# Shaping a minibinder for YbeY

The target is YbeY, an endoribonuclease from a Chloroflexota bacterium.

Target sequence: MSPPPREAVQIDFSIENGLAAQWDEPRIGALVREIVGRELPAGNQYRISLHLVSDETIRALNAEHRGKDVHTDVLSFPLHDPSGMRFVLPPDRPAHLGDVVVSHPRAAEQASEFGHSLDREIGYLVAHGVLHVLGYDHEADADRRRMRAKEEEALRPLGFTR

Starting minibinder, 93 residues: MPFSFEDFEEFDDDEELAEKLDEGDQLFIKITGFLLYRKAAKGKKLSKKEKKKLKKIAKVLRALAKKDPDFLDSPNGFYLEEILDFIDKVASQ

Backbone model:
């Protein structure tokens, strides 16, 4: 068994082999903990996995699981389904919320287009992906506005400028 | 090796297949398995094809864990033992 976690939210940072990439783990970790802390009950242990991947990998995931063989910047795969899924883990282990998959080349391209640092762009994509893992979507306009507001609320205090 | 489920399913030796998978392949397999696992955990029936796919995924994930002791601590191997036991139950139904 793994040792008991010290933090309410455990974050796995993954980088696909061959990418000249890195995570700003302290800053991204703070961002994710802020979002999860605002959205989920205190007193539980959570775990979430963040992946920087190639465009080839994210396209394969998008095609296989979304039926869309197009480029995309971020995909989210929630394991917990709050609409009534009976996802049960032992109470002494973190609940795995899901996976957020970010295309590093796509993020770099977008950062360049917008005149942002790469770290800043990855922060926006992670915030978006984490909210999707937590069950937010943007099908309706009201949901889209609410989700964007939550993204901004988490990003601004941590220095991720617009 | 091409990353397609047809090639993946046709590969007889799970340990040799595990040796050929890169990290993107491993993520793809993890996500596919977890989505099928989640479908079953919601009480939905898996098709015969989906159960076969899930069984193959479980075998390859076990082979990855056997080959690389650090895999179980990695994001792609987290909770593997408990998930695999559940997958075996569901796939045998």
């Amino acid at each position: 068994m793994s040792p008991p976690p010290r933090e309410a939210v455990q974050i796995d940072f993954s980088i696909e082999n061959g990418l000249a990439a890195q995570w700003d783990e302290p800053r991204i970790g703070a961002l994710v903990r802020e979002i999860v802390g605002r959205e989920l009950p205190a007193g539980n242990q959570y775990r979430i996995s963040l992946h920087l991947v190639s465009d080839e990998t994210i396209r394969a995931l998008n095609a296989e699981h979304r039926g869309k063989d197009v480029h995309t910047d971020v995909l989210s795969f929630p394991l917990h389904d709050p609409s009534g899924m009976r996802f049960v883990l032992p109470p002494d282990r973190p609940a795995h919320l899901g996976d957020v998959v970010v295309s590093h080349p796509r993020a770099a391209e977008q950062a360049s287009e917008f005149g942002h640092s790469l770290d800043r762009e990855i922060g926006y994509l992670v915030a978006h992906g984490v909210l999707h893992v937590l069950g937010y979507d943007h099908e309706a306009d009201a949901d889209r506005r609410r989700m964007r507001a939550k993204e901004e609320e988490a990003l601004r205090p941590l220095g991720f400028t617009r | 090796m091409p990353f397609s489920f047809e090639d993946f399913e046709e590969f007889d030796d799970d340990e040799e297949l595990a040796e050929k998978l890169d990290e993107g392949d491993q993520l793809f397999i993890k996500i596919t398995g977890f989505l099928l696992y989640r479908k079953a955990a919601k009480g939905k029936k898996l098709s015969k094809k989906e159960k076969k796919k899930l069984k193959k995924i479980a075998k390859v994930l076990r082979a990855l864990a056997k080959k690389d002791p650090d895999f179980l601590d990695s994001p792609n191997g987290f909770y593997l033992e408990e998930i695999l036991d559940f997958i075996d139950k569901v796939a045998s139904q």

The site on YbeY combines nonpolar Leu61, Phe77, Leu79 and Val101 with charged Arg47, Glu64 and Asp99. The binder lays its third helix across this surface.

Both the complexes and the binding outcomes described here are computed predictions, with nothing measured. Each round mutates the running best, initially the starting design. Mutated residues are always the binder's, and the partners they touch are the target's.

## Round 1

Q: What comes of Phe3 to Lys, Phe28 to Leu and Leu35 to Ala? Phe3 has no stable partner, Phe28 rests on Ala60, Leu61 and Glu64, and Leu35 meets His65 and Phe77.

A: The trio is predicted to be beneficial and becomes the running best. Leu28 keeps the same partners, while Ala35 only grazes His65, which binder Ile31 now contacts. Smaller side chains may let the helix settle, though no single mutation can take the credit.

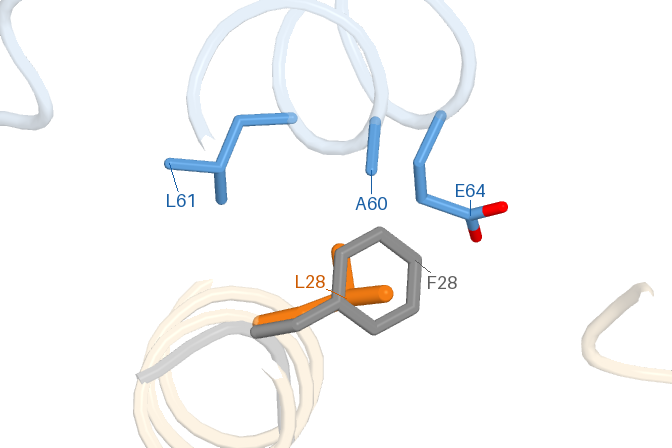
Phe28 to Leu beside Ala60, Leu61 and Glu64, with the old side chain gray, the new one orange and target residues blue. These views use one predicted model apiece and draw its polar contacts as dashes; some don't hold up in repeat predictions, and the text doesn't count them.

## Round 2

Q: How do Leu27 to His, Thr32 to Leu and Tyr79 to Ser fare? Leu27 sits against His51, Leu61 and Val101, Thr32 hydrogen-bonds to His65, and Tyr79 touches Leu79, Arg93 and His96.

A: They score far below the running best. No reliable pose emerges, but a polar ring in a greasy patch and the loss of threonine's hydroxyl are plausible costs.

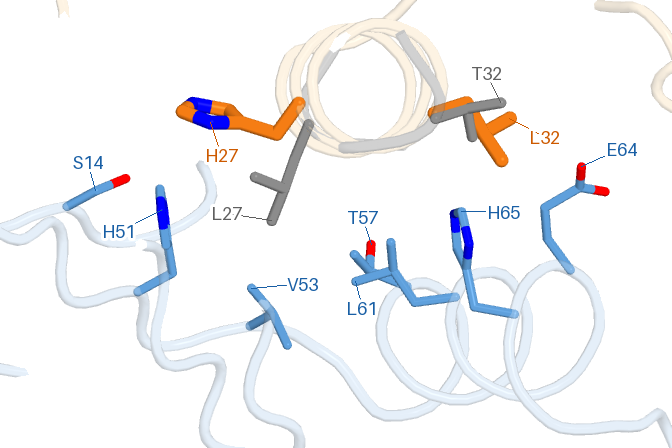
Leu27 to His and Thr32 to Leu, overlaid on the earlier pose near target His51, Leu61 and His65.

## Round 3

Q: What about Ala35 to Leu, Phe78 to Gly and Tyr79 to His? Ala35 grazes His65, Phe78 leans on Arg47 and His96, and Tyr79 meets Leu79, Arg93 and His96.

A: The set is predicted to be deleterious. Leu35 regains His65 and Phe77 as binder Ile31 loses His65. Gly78 hardly reaches Arg47 and His79 keeps only Arg93, so a looser loop may contribute.

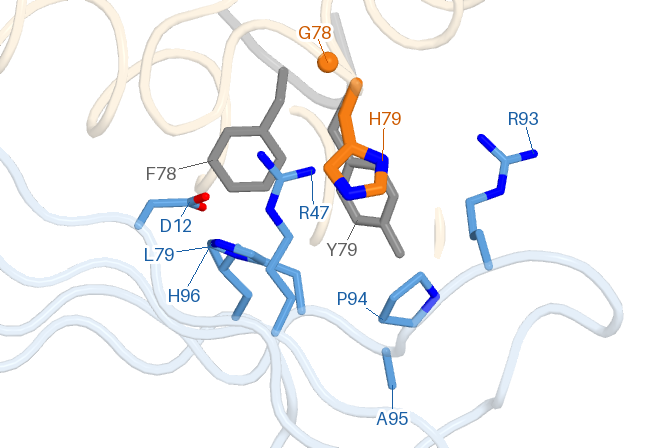
Tyr79 to His and Phe78 to Gly near target Arg47, Arg93 and His96.

## Round 4

Q: What follows from Glu23 to Asp, Ile31 to Val and Phe78 to Met? Glu23 hydrogen-bonds to Asn17's backbone, Ile31 contacts Leu61, His65, Phe77 and Asp99, and Phe78 meets Arg47 and His96.

A: The change is predicted to be neutral and is not kept. Asp23 preserves the hydrogen bond, Val31 loses only Leu61, and Met78 trades His96 for Asp12. Similar chemistry seems to do similar work.

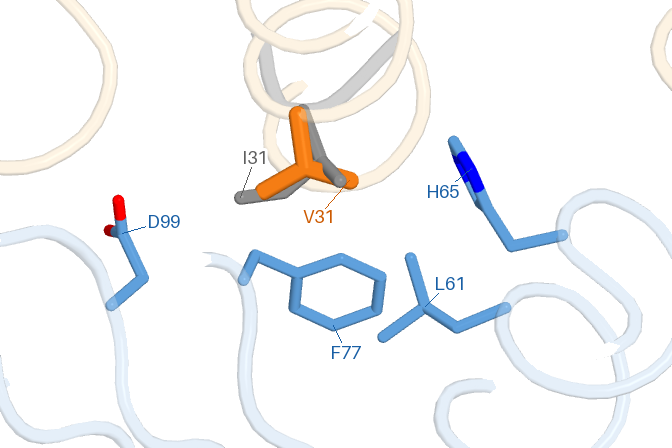
Ile31 to Val among target Leu61, His65, Phe77 and Asp99.

## Round 5

Q: Where do Tyr79 to Gln and Leu80 to Asp lead? Tyr79 lies against Leu79, Arg93 and His96, while Leu80 has no lasting contact.

A: This pair scores above the running best and is carried forward. Gln79 hydrogen-bonds to Asp12 and rests on Arg47, and Asp80 forms a salt bridge with Arg93. Polar residues appear to suit this charged patch, even though binder Phe78 loses its contacts.

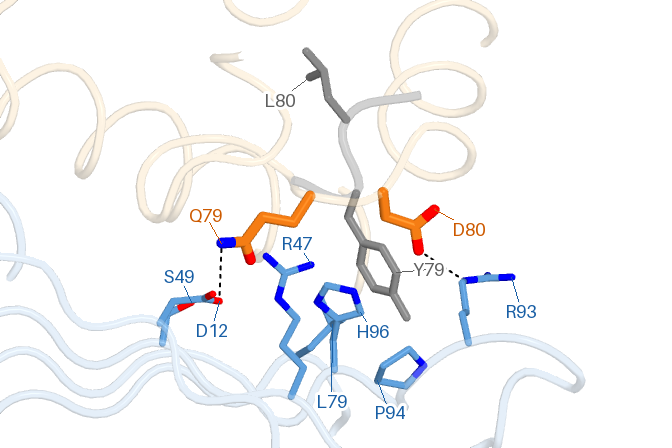
Tyr79 to Gln and Leu80 to Asp near target Asp12, Arg47 and Arg93.

## Round 6

Q: What happens with Glu23 to Arg, Phe34 to Val and Pro75 to Ala? Glu23 bonds to Asn17's backbone, Phe34 touches Leu79, and Pro75 sits on Asp12 and Ser14.

A: The prediction is strongly deleterious. The pose shifts, Arg23 loses the hydrogen bond and Ala75 has no stable partner, although Val34 keeps Leu79. Two small anchors may have been released together.

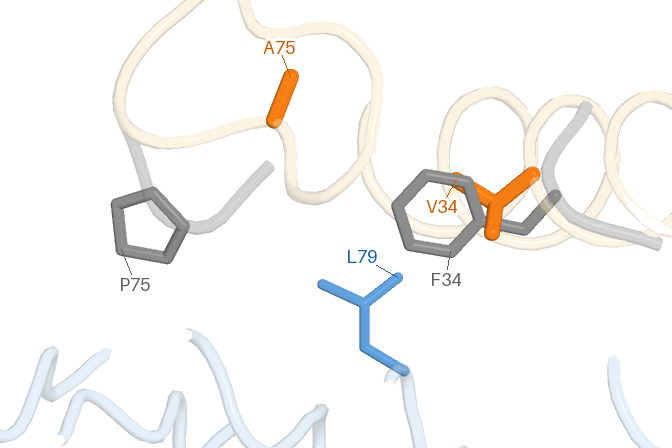
Pro75 to Ala and Phe34 to Val with target Leu79, the old binder overlaid on the new pose.

## Round 7

Q: How about Lys3 to Glu and Arg38 to Trp? Lys3 brushes Glu56 and Ala60, and Arg38 lies along the target loop from Pro78 to Asp81.

A: The variant scores below the running best. Glu3 makes no stable contact, and Trp38 gains Val88 but gives up Pro78 and Asp81. Both mutations remove positive charge near acidic target residues, a possible cause.

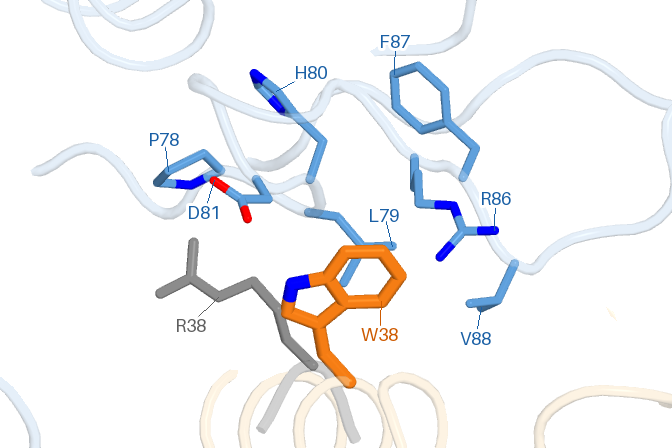
Arg38 to Trp beside target Pro78, Leu79, His80, Asp81 and Val88.

## Round 8

Q: What do Leu28 to Tyr, Tyr37 to Arg and Asp73 to Asn bring? Leu28 contacts Leu61 and Glu64, Tyr37 covers Leu79, and Asp73's backbone bonds to Arg47.

A: Together they are predicted to be deleterious. Tyr28 and Asn73 add hydrogen bonds to Glu64 and Arg47, respectively, but Arg37 only skims Leu79 and His80. The lost packing may outweigh the new bonds.

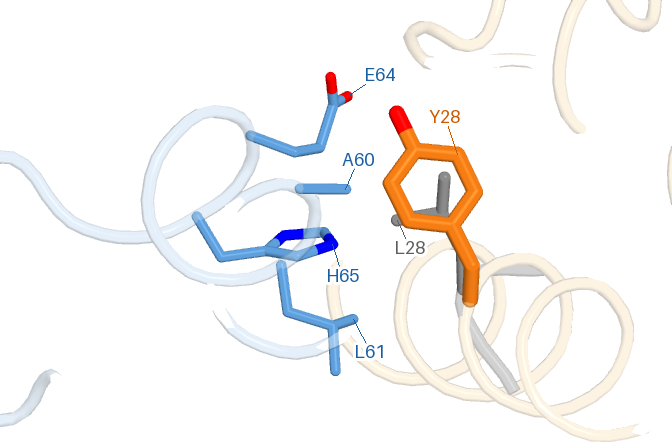
Leu28 to Tyr against target Ala60, Leu61 and Glu64.

## Round 9

Q: What is the effect of Gly24 to Pro and Leu27 to Ile? Gly24 lightly touches Glu16 and Thr57, and Leu27 nestles among His51, Leu61 and Val101.

A: The result scores below the running best. Pro24 presses on Glu16 and Thr57, but Ile27 misses Val101, and binder Lys53 loses its salt bridge to Glu64. Proline and a beta-branched side chain could alter how the helix sits.

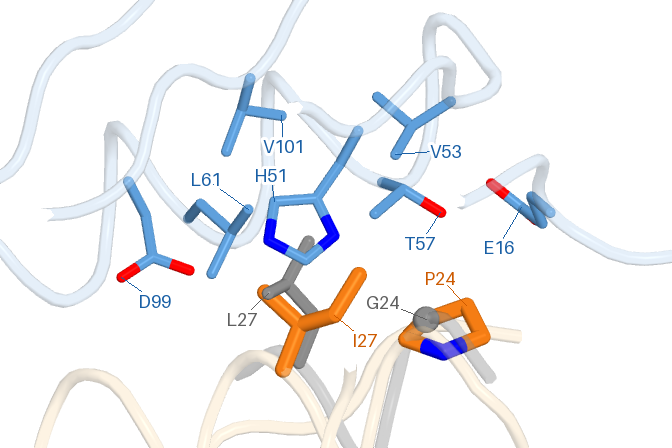
Leu27 to Ile and Gly24 to Pro near target Glu16, Thr57, Leu61 and Val101.

## Round 10

Q: How does the design take Phe5 to Glu and Phe34 to Pro? Phe5 just reaches Glu64, and Phe34 rests on Leu79.

A: It scores far below the running best and cannot be placed with confidence. Proline, lacking a backbone NH, probably disrupts the main interface helix, and losing Phe5 may unsettle the fold.

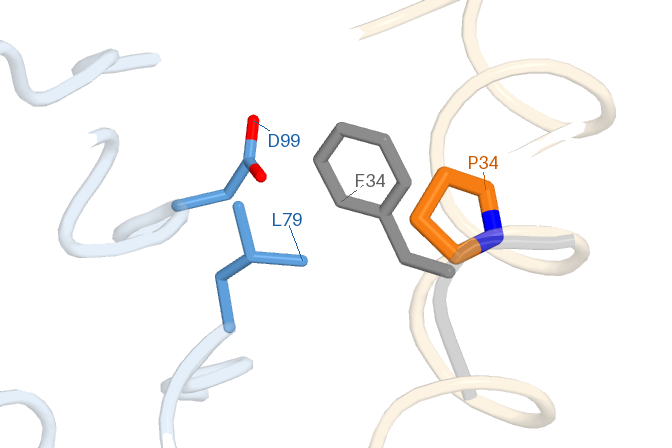
Phe34 to Pro with target Leu79 and Asp99.

## Round 11

Q: What about Phe34 to Gln and Val60 to Ile? Phe34 touches Leu79, while Val60, in the fourth helix, has no regular target partner.

A: These mutations are predicted to be beneficial, and both join the running best. Gln34 keeps Leu79 and adds a hydrogen bond to Asp99, though binder Gln79 loses its bond to Asp12. The new bond is a likely reason, but Ile60 could help from outside the interface.

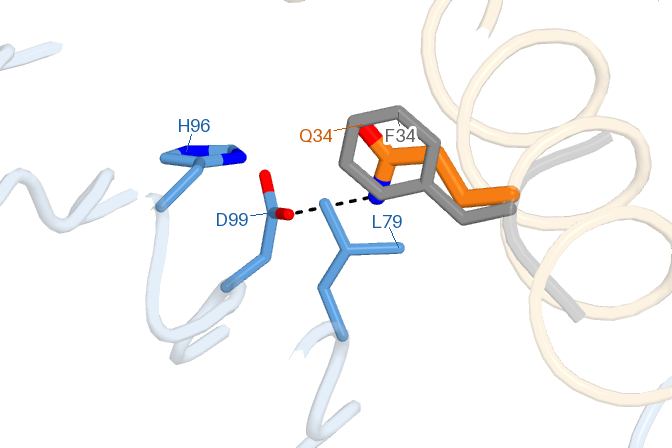
Phe34 to Gln near target Leu79, His96 and Asp99.

## Round 12

Q: Where do Lys3 to Arg, Gly24 to Asn and Arg38 to Phe leave the design? Lys3 now meets Glu56, Gly24 brushes Glu16 and Thr57, and Arg38 contacts Pro78 and Leu79.

A: It scores below the running best. Asn24 hydrogen-bonds to Glu16 and Thr57, and Phe38 spans Pro78 to Asp81. However, Arg3 leaves Glu56, binder Leu27 loses Val101 and binder Tyr37 loses Leu79, which may matter more.

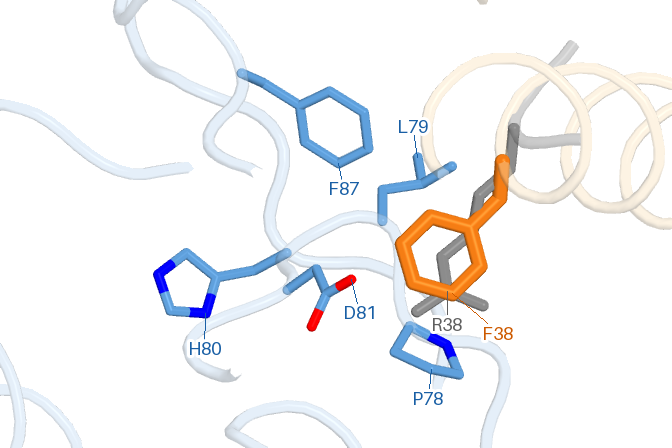
Arg38 to Phe along target Pro78 to Asp81.

## Round 13

Q: What results from Phe5 to Asp, Lys30 to Arg and Arg38 to Tyr? Phe5 grazes Glu64, Lys30 forms a salt bridge with Asp99, and Arg38 lies on Pro78 and Leu79.

A: A strongly deleterious effect is predicted. Arg30 keeps the bridge and Tyr38 bonds to His80's backbone, while binder Leu27 loses Leu61. The contacts hardly explain so large a drop; perhaps Phe5 supports the binder's own structure.

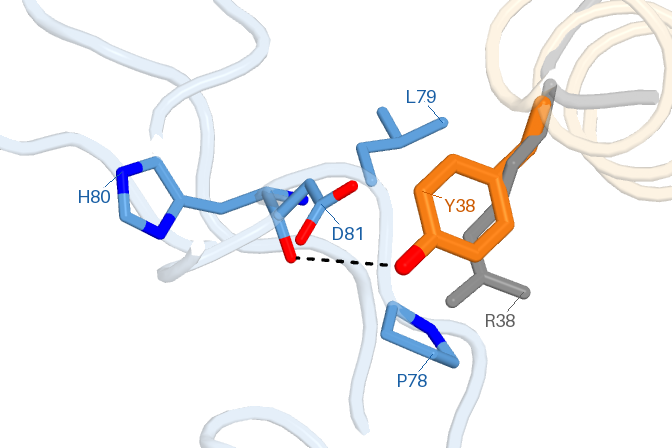
Arg38 to Tyr beside target Pro78, Leu79 and His80.

## Round 14

Q: How does Arg38 to Tyr fare alongside Ile83 to Tyr? Both original residues touch Leu79, and Arg38 also meets Pro78.

A: The pair is predicted to be deleterious. Tyr38 keeps only Leu79, Tyr83 moves to Leu89 and Pro90, and binder Tyr37 swaps Leu79 for Phe87. Thinner coverage of Leu79 may be the cost.

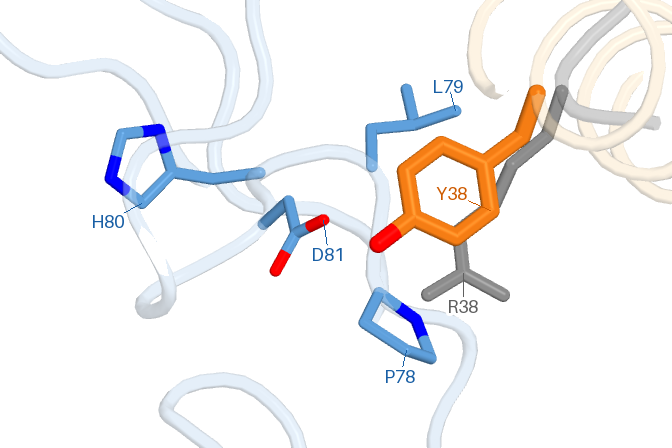
Arg38 to Tyr near target Pro78 to Asp81.

## Round 15

Q: What do Phe5 to Asn and Ile31 to Gln do? Phe5 skims Glu64, and Ile31 sits among Leu61, His65, Phe77 and Asp99.

A: They score far below the running best. Asn5 hydrogen-bonds to Glu64, and Gln31 loses Asp99. Burying an amide beside Leu61 and Phe77 is probably costly, though removing Phe5 is again a suspect.

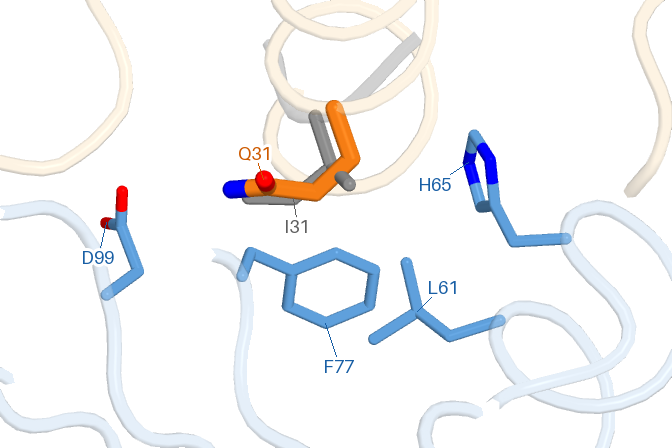
Ile31 to Gln among target Leu61, His65, Phe77 and Asp99.

## Round 16

Q: What follows Lys30 to Val, Ile31 to Pro and Asn76 to Asp? Lys30 pairs with Asp99, Ile31 fills the patch around Leu61 and Phe77, and Asn76 brushes Ser14 and His51.

A: The combination is predicted to be strongly deleterious, with no dependable pose. Valine cannot form the salt bridge, and proline likely distorts the helix.

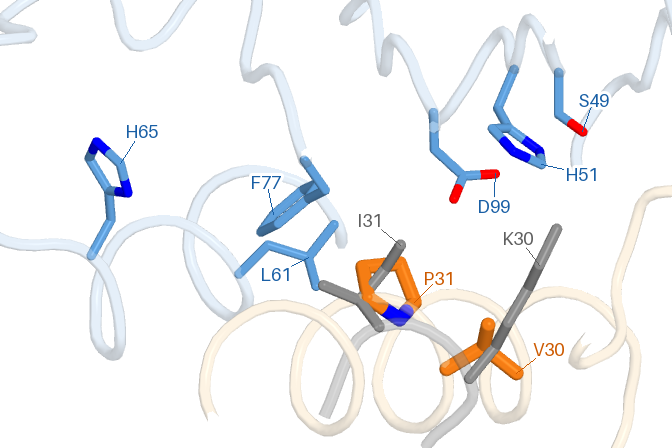
Ile31 to Pro and Lys30 to Val with target Leu61, Phe77 and Asp99.

## Round 17

Q: What comes of Glu23 to Arg and Lys30 to Leu? Glu23 bonds to Asn17's backbone, and Lys30 pairs with Asp99.

A: The variant scores far below the running best. Arg23 rests on Glu16 instead, and Leu30 finds no stable partner. Losing both polar anchors is the likely explanation.

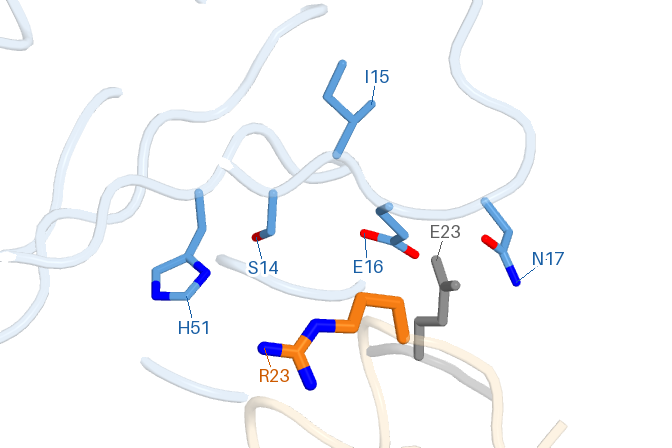
Glu23 to Arg near target Glu16 and Asn17.

## What YbeY wants from a binder

The overall best comes from round 11 and scores far above the start, with a confidently predicted interface. It carries Lys3, Leu28, Gln34, Ala35, Ile60, Gln79 and Asp80.

Final sequence: MPKSFEDFEEFDDDEELAEKLDEGDQLLIKITGQALYRKAAKGKKLSKKEKKKLKKIAKILRALAKKDPDFLDSPNGFQDEEILDFIDKVASQ

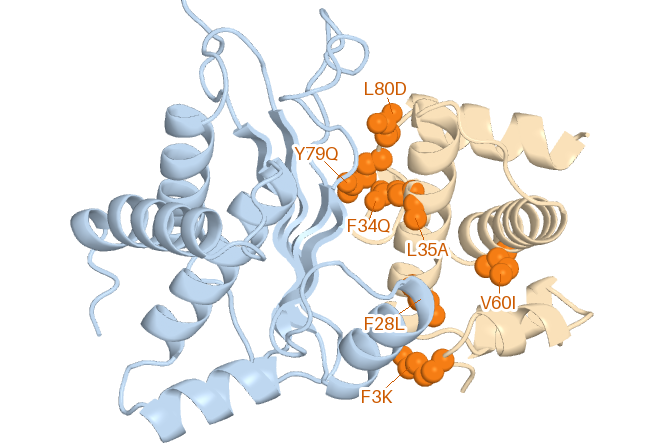
The final complex, with the target pale blue, the binder pale orange and mutated side chains as orange spheres.

The predictions favor a helix with aliphatic Leu27, Leu28 and Ile31 gathered around target Leu61. Polar binder residues flank them: an acid at 23 for the backbone of target Asn17, Lys30 and Gln34 for target Asp99, and Thr32 for target His65. Binder Tyr37, Arg38 and Ile83 cover target Leu79, and a polar pair is favored at binder positions 79 and 80.

Because mutations come in groups, the warnings are inferences. The predictions disfavor proline in the interface helix, polar residues at 27 or 31, arginine at 23, aromatics at 38 and polar replacements for Phe5. They also suggest that an extra hydrogen bond is seldom worth giving up established packing.